# Reading a minibinder's interface with NudJ

The surface we are looking at belongs to NudJ, a phosphatase from Gammaproteobacteria. Here a strand runs into a short helix, bringing exposed backbone and hydrophobic side chains together, with charged residues around the rim. An 87-residue minibinder covers this patch, mainly with its second and third helices.

The target sequence: MSYRSGQFWQPDVTVATVVERDGLLLMVEERVAGNAVFNQPAGHLEPDESIVQAAIRETLEETGWQVEPQAFIGAYQWAAPESGRHYLRMAFAAAPVAHVPERGLDEGIIAAHWLSPDAIQALSERHRSPLVWRTVRDYLDGRRHPLSILQSL

The starting binder: MSKADLPKTESEEKLFEKLRRAFLPIFREGIAKGEKAVDIDFKMREKYEEIAAGASPEDAEKYGRFANVLVSLLLNAYAEAKRAAEQ

Structure prediction before any mutation:
């Protein structure tokens, strides 16, 4: 018998990373339900990792870039109207460290792109969610919190 | 973009140039007609798929890498052209 199970409602806890190089931001193009959409490198927090570790892992997995998180941008809640899913996105600013050659893209990942903020905005009809642009805007506005605000014991 | 995504050999340069020659008319026409970035991107993706379908598996993989590079460059150029026209 178990004293605990997944008995409580839980949101989709995700991480996302804003990675900038030479005025361009690292973006992922992926296929979702037959549509090509754009997002930051992002994905679900998994067991046995910290939130910061998840941001590093997802960025490497989706783009081949090793990154160093430098600041916490913020936490964002969004209830997706069509699916009813409730997302909790934790977004980071990170510096690119090295590009590790890709082993090929998994099904569902079309490409990684270095795009200007203006190009990202021009693609707004294909953003994965409203969180995509909100994250870019807050990053460009200089929203930064020390990583120590997040603790993993 | 990564150096790993750029053509490294003469044969790869030819594949890259073939895609560029196919993409540029689509891009230029899209700009002239005031098409949205997402529609221009879709048309370039369709053209890439046509070219890759006629290629060996090895060349098709290279076309995929090169198409991604070209799409990034052209989408950034689209945004610059649109901003310049609005000023």
């Amino acid at each position: 018998m178990s004293y605990r199970s997944g008995q409580f409602w839980q949101p989709d806890v995700t991480v996302a990373t804003v990675v900038e190089r030479d005025g361009l931001l690292l973006m992922v193009e992926e296929r979702v339900a037959g549509n090509a959409v754009f997002n930051q490198p992002a994905g679900h927090l998994e067991p046995d990792e910290s939130i910061v570790q998840a941001a590093i892992r997802e960025t490497l997995e989706e783009t081949g870039w090793q990154v160093e998180p430098q600041a916490f941008i913020g936490a964002y809640q969004w209830a997706a109207p069509e699916s009813g899913r409730h997302y909790l996105r934790m977004a980071f600013a990170a510096a690119p460290v090295a590009h590790v050659p890709e082993r090929g893209l998994d099904e569902g990942i079309i490409a990684a792109h270095w795009l200007s903020p203006d190009a990202i905005q021009a693609l707004s009809e294909r953003h994965r969610s409203p969180l995509v642009w909100r994250t870019v805007r807050d990053y460009l506005d200089g929203r930064r919190h020390p990583l120590s605000i997040l603790q993993s014991l | 973009m990564s150096k790993a995504d750029l053509p490294k050999t003469e044969s790869e340069e030819k594949l890259f140039e073939k895609l560029r020659r196919a993409f540029l008319p689509i891009f230029r026409e899209g700009i002239a007609k005031g098409e949205k970035a997402v529609d221009i991107d879709f048309k370039m993706r369709e053209k890439y798929e046509e070219i890759a379908a006629g290629a060996s598996p090895e060349d098709a993989e290279k076309y995929g890498r090169f198409a991604n590079v070209l799409v990034s460059l052209l989408l950034n150029a689209y945004a610059e052209a649109k901003r310049a026209a609005e000023q």

All structures and changes in binding here come from a computational prediction for each variant, and none is measured. Each step alters the working design, meaning the best one so far, and is compared with it.

## Helix 3 and the residues around it

Step 1 substitutes L75→F in the binder, and predicted affinity falls sharply. The leucine rests against the target's L115 and L123, and phenylalanine touches the same residues. The contacts alone don't explain the loss, though a rigid ring may fit this spot less well than a branched chain. We keep leucine.

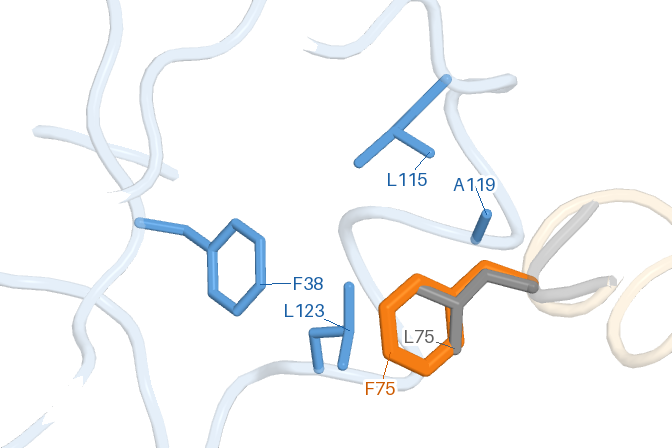
L75→F beside the target's F38, L115, A119 and L123, with the old side chain gray, the new one orange and target residues blue. Dashes in these pictures mark polar contacts in a single prediction; the text follows the consensus of the predictions, so the two can differ.

Step 2, A79→L, is predicted to be strongly deleterious. The binder's alanine sits against D118 and A119 on the target helix; with leucine, the model finds no reliable placement for the binder. Leucine's branched shape may be awkward here, and alanine stays.

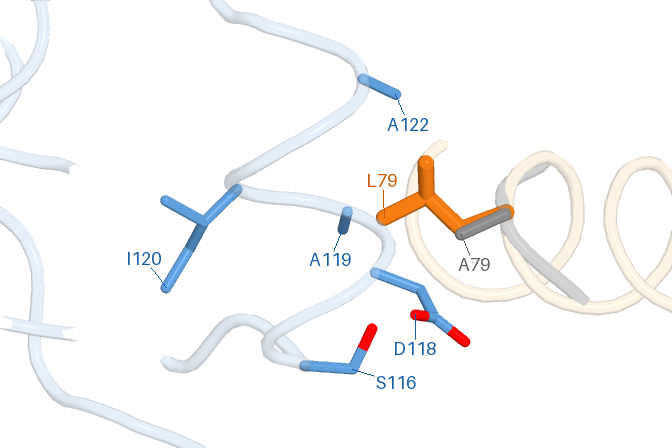
A79→L overlaid on the earlier pose, near the target's D118, A119 and A122.

With S72→N in step 3, the modelled interaction gets much weaker. Like serine, asparagine hydrogen-bonds to the target's H113, and it also leans on that ring and bonds to the W114 backbone. But elsewhere the binder's N76 loses its hydrogen bond to S116, S2 loses its bond to H99, and L75 trades L115 for F38. The local gain seems to cost too much elsewhere, so it is set aside.

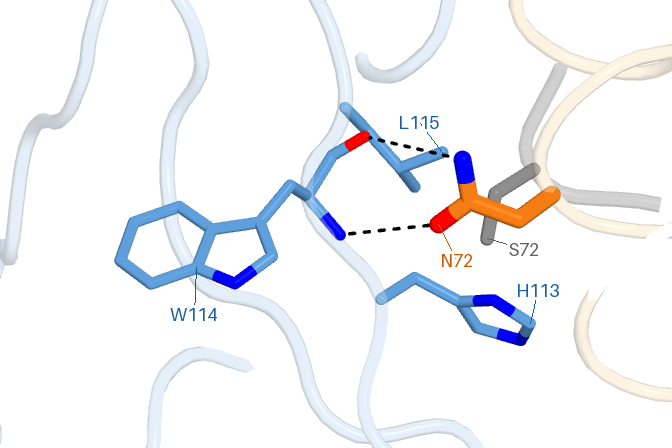
S72→N with the target's H113, W114 and L115.

Step 4 pairs A37→E with S72→N, and the combination is predicted to be very damaging. A37, on binder helix 2, normally lies against the target's A122, a nonpolar contact that glutamate might suit poorly. The complex is now too uncertain to read, and since S72→N is already costly alone, we cannot blame the glutamate specifically.

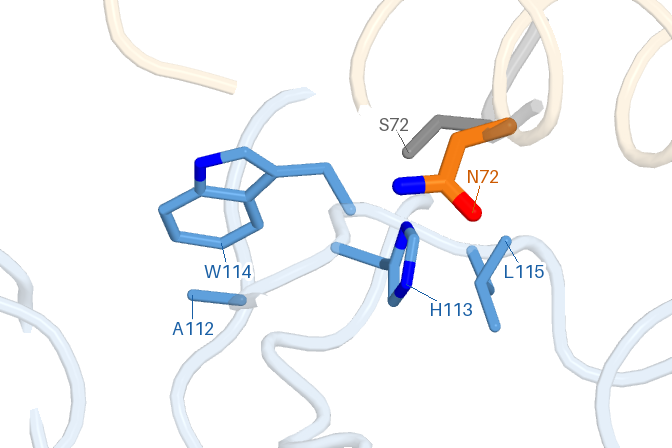
S72→N overlaid on the earlier pose, beside the target's H113, W114 and L115.

Step 5 is N76→K, and predicted affinity drops steeply. The binder's asparagine hydrogen-bonds to the backbone of the target's W114 and S116 and to the S116 side chain, while touching L115. Lysine leaves no dependable binding arrangement. Its long chain and donor-only tip probably cannot replace a compact amide that both donates and accepts.

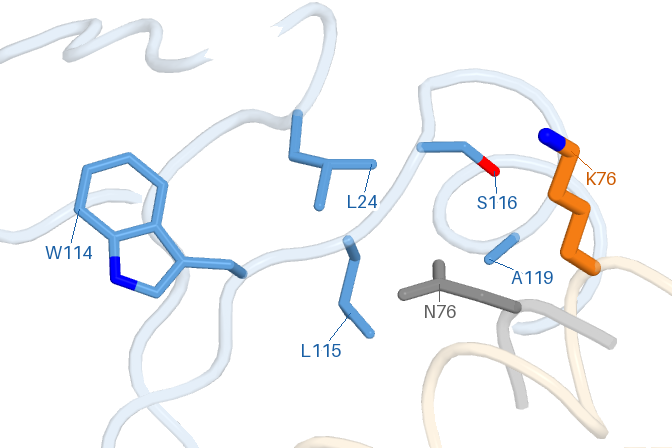
N76→K among the target's L24, W114, L115 and S116.

In step 6, L75→R makes the modelled interaction far weaker. Leucine's contact with the target's L115 and L123 gives way to a complex the model cannot settle. Burying a charge against those greasy side chains is a plausible cause.

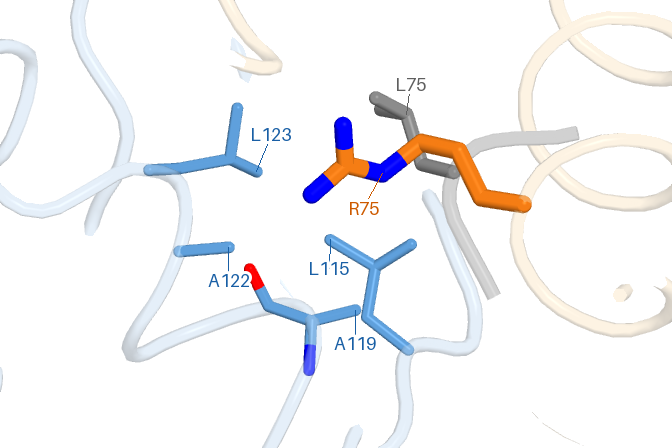
L75→R overlaid on the earlier pose, facing the target's L115, A119, A122 and L123.

Step 7 combines S72→K and L75→I, which together are predicted to be highly deleterious. No trustworthy docking emerges. Lysine replaces the small hydroxyl that bonds to the target's H113, and isoleucine moves the branch point of the side chain facing L115 and L123. Either could be responsible.

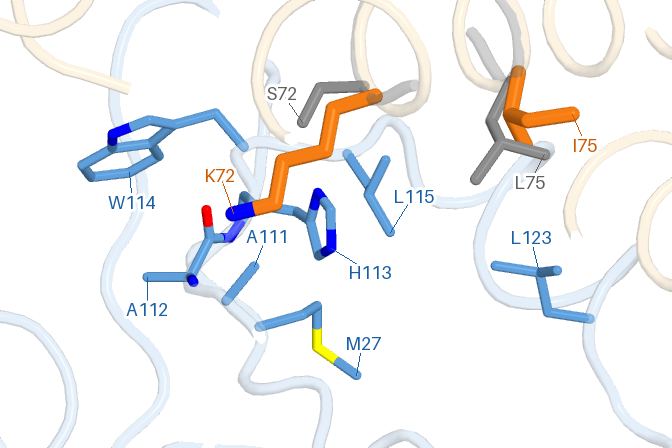
S72→K and L75→I overlaid on the earlier pose, near the target's H113, W114, L115 and L123.

For N76→D, in step 8, predicted affinity falls a long way, and the binder's placement becomes uncertain. Aspartate is nearly the shape of asparagine, but its side chain cannot donate a hydrogen bond. That suggests the target's W114 to S116 stretch needs the neutral amide's chemistry as well as its size.

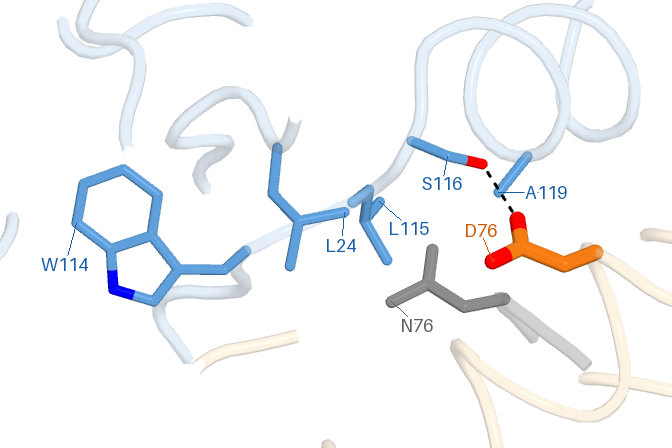
N76→D beside the target's W114, L115, S116 and A119.

## The rim and the target strand

Step 9 brings D5→N together with R83→Q, and the modelled interaction weakens greatly. D5, in the binder's opening loop, only grazes the target's H99, whereas R83 on helix 3 forms a salt bridge with D118. The variant has no well-defined bound position. Losing the salt bridge is the likelier cause, but the substitutions are not tested separately.

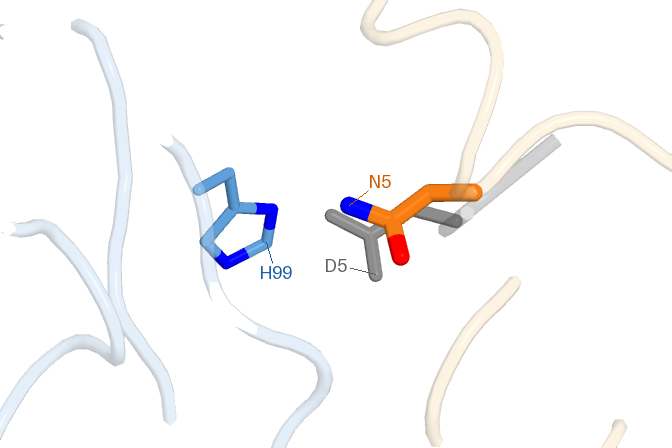
D5→N overlaid on the earlier pose, near the target's H99.

Step 10, V71→L, is predicted to be neutral. Valine on binder helix 3 touches the target's H113, while leucine makes no consistent contact with the target, so that touch appears to matter little. With nothing gained, we keep valine.

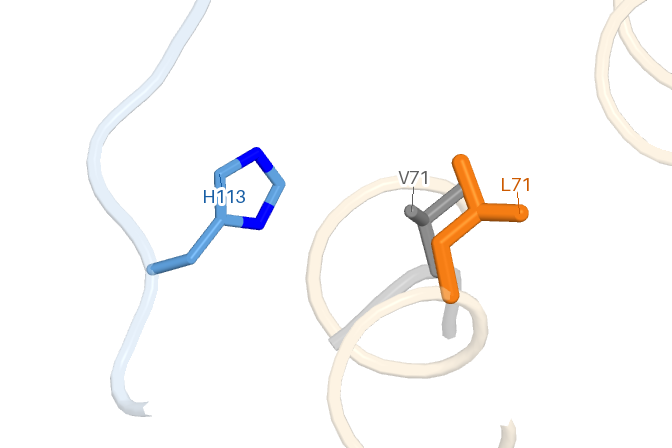
V71→L next to the target's H113.

Step 11 tries N76→H, and it is predicted to be severely damaging. The model cannot say with confidence where the binder sits. Histidine can donate and accept hydrogen bonds, but its ring presumably cannot match asparagine's geometry against the target's W114 and S116. We still have the starting sequence.

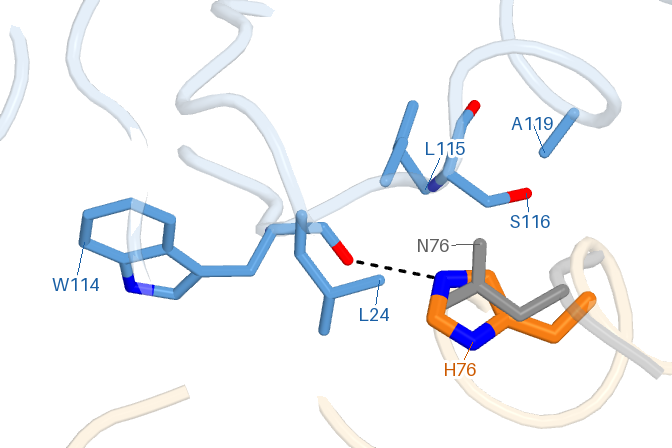
N76→H with the target's L24, W114, L115 and S116.

## Along the face of helix 3

In step 12 we have S72→N with A79→M, and predicted affinity rises. The binder shifts on the target. N72 leaves serine's partner, H113, to hydrogen-bond with the backbone of W114 and S116 and rest on L115, much as N76 did before. M79 lies along the target's D118, Q121 and A122, where alanine touched D118 and A119. The binder's opening loop also moves: M1 releases R21, S2 exchanges H99 for D22, and D5 forms a salt bridge with R21.

Remember that S72→N alone lowers predicted affinity, as does leucine at 79. Perhaps flexible, unbranched methionine permits a placement that suits N72. Methionine is never tested alone, so the credit goes to the pair, and both enter the working design.

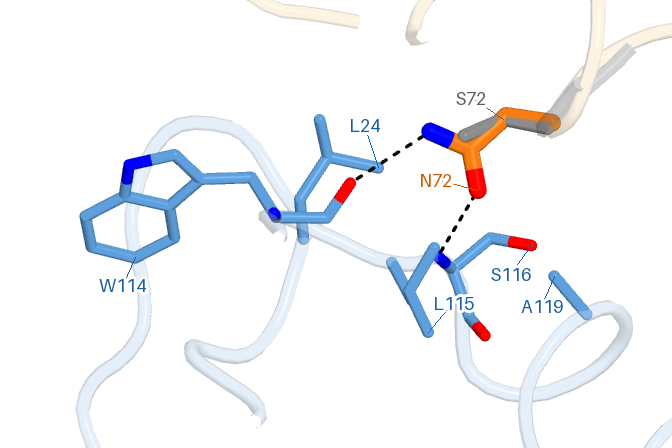
S72→N with the old binder overlaid on the new pose, beside the target's W114, L115 and S116.

Step 13, N68→W, leaves the modelled interaction much weaker. In the working design, the binder's N68 hydrogen-bonds to the target's W114 backbone. Tryptophan instead lies on A119, A122 and L123, with the binder docked differently. The bulky ring finds a hydrophobic surface, apparently at the expense of a better overall arrangement, so N68 stays.

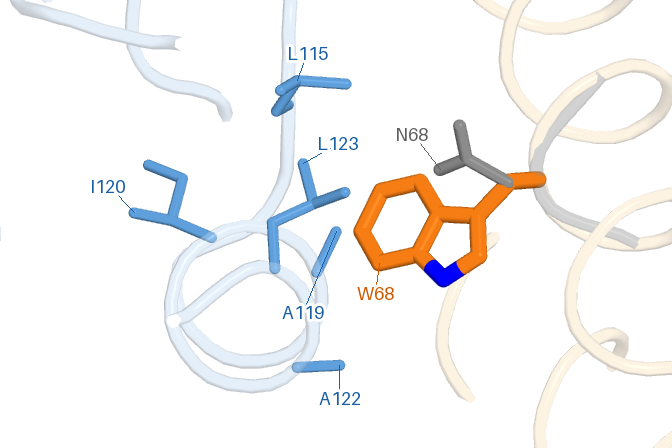
N68→W with the old binder overlaid on the new pose, near the target's A119, A122 and L123.

## Helices 2 and 3 across the patch

Step 14 makes D41→Y on binder helix 2, and it is predicted to be beneficial. Aspartate touches the target's L123. Tyrosine keeps that contact, extends to F38 and hydrogen-bonds to E29. The binder's F42 also meets the target's A36, and R45 regains the salt bridge to E29 it had at the start, although Y78 leaves A122. The chemistry makes sense: a ring suits the hydrophobic patch, and a hydroxyl can bond to a glutamate that aspartate would repel. Y41 is carried forward.

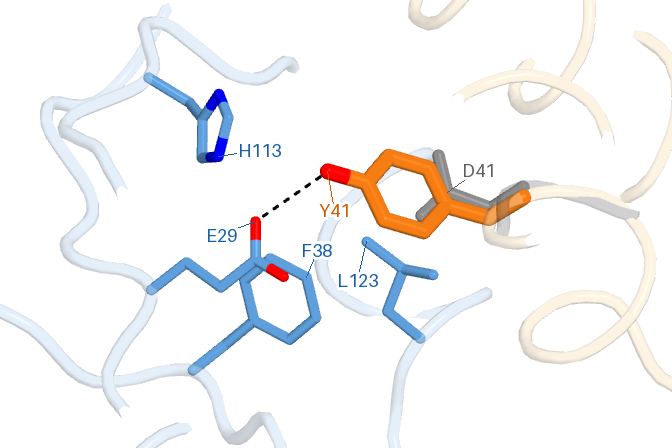
D41→Y among the target's E29, F38, H113 and L123.

With N76→Y in step 15, predicted affinity falls. The binder's asparagine, which now hydrogen-bonds to the target's S116, gives way to a ring resting against D118. That contact seems not to repay the lost bond, and we keep N76.

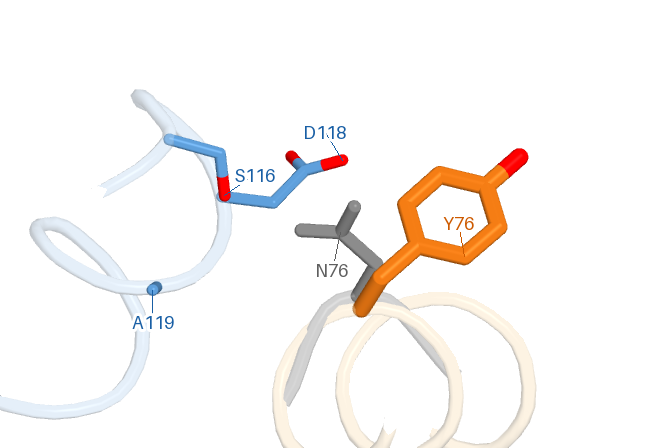
N76→Y beside the target's S116, D118 and A119.

Step 16 joins Y41→Q with R83→H, and the result is predicted to be strongly deleterious. No convincing complex forms in the model. Glutamine lacks the ring that covers the target's F38 and L123, and histidine, shorter and mostly uncharged, is a poor stand-in for arginine opposite D118. We cannot divide the loss between them.

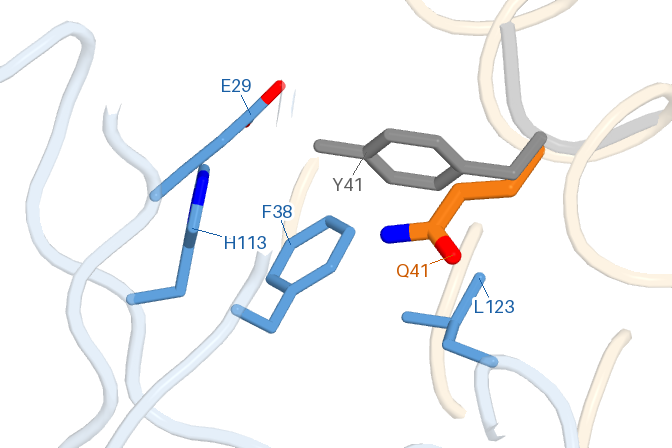
Y41→Q overlaid on the earlier pose, near the target's E29, F38 and L123.

## What this surface asks for

The best design is the one from step 14, carrying D41→Y, S72→N and A79→M. Its modelled interface is confident, and its predicted binding is far stronger than at the start.

Its sequence: MSKADLPKTESEEKLFEKLRRAFLPIFREGIAKGEKAVDIYFKMREKYEEIAAGASPEDAEKYGRFANVLVNLLLNAYMEAKRAAEQ

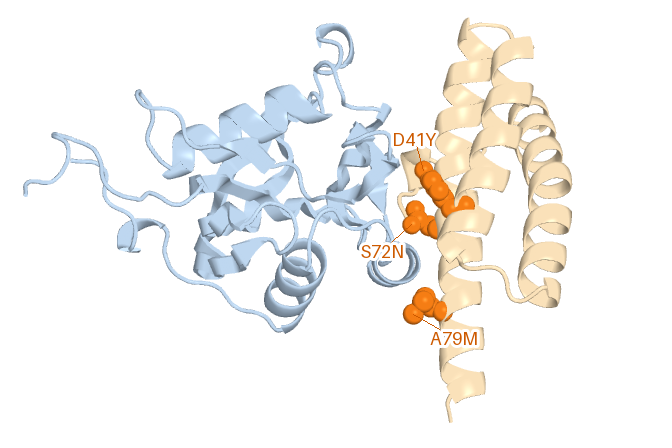
The whole final complex, with the target pale blue, the binder pale orange and side chains that differ from the start as orange spheres.

The predictions favor compact, neutral amides on helix 3, facing the target's W114 to S116 stretch. The binder's N68 and N72 bond to its backbone, and N76 to S116, though N72 is favored only in company with M79 along the target helix. Beside them, they favor leucine at 75 against A119, A122 and L123, and tyrosine at 41 to cover F38 and L123 while bonding to E29.

Around that core, the modelled binder's A37, V38 and F42 add nonpolar contact, and its K36, R45, R83 and D5 pair with the target's E125, E29, D118 and R21. Keeping R83 looks prudent, although it is only ever changed alongside another residue.

The predictions argue against charges or rings at 76, phenylalanine or arginine at 75, tryptophan at 68, and leucine at 79 in the starting design. They also favor judging 72 and 79 together, because a substitution that is costly alone can belong to a better pair when the binder shifts.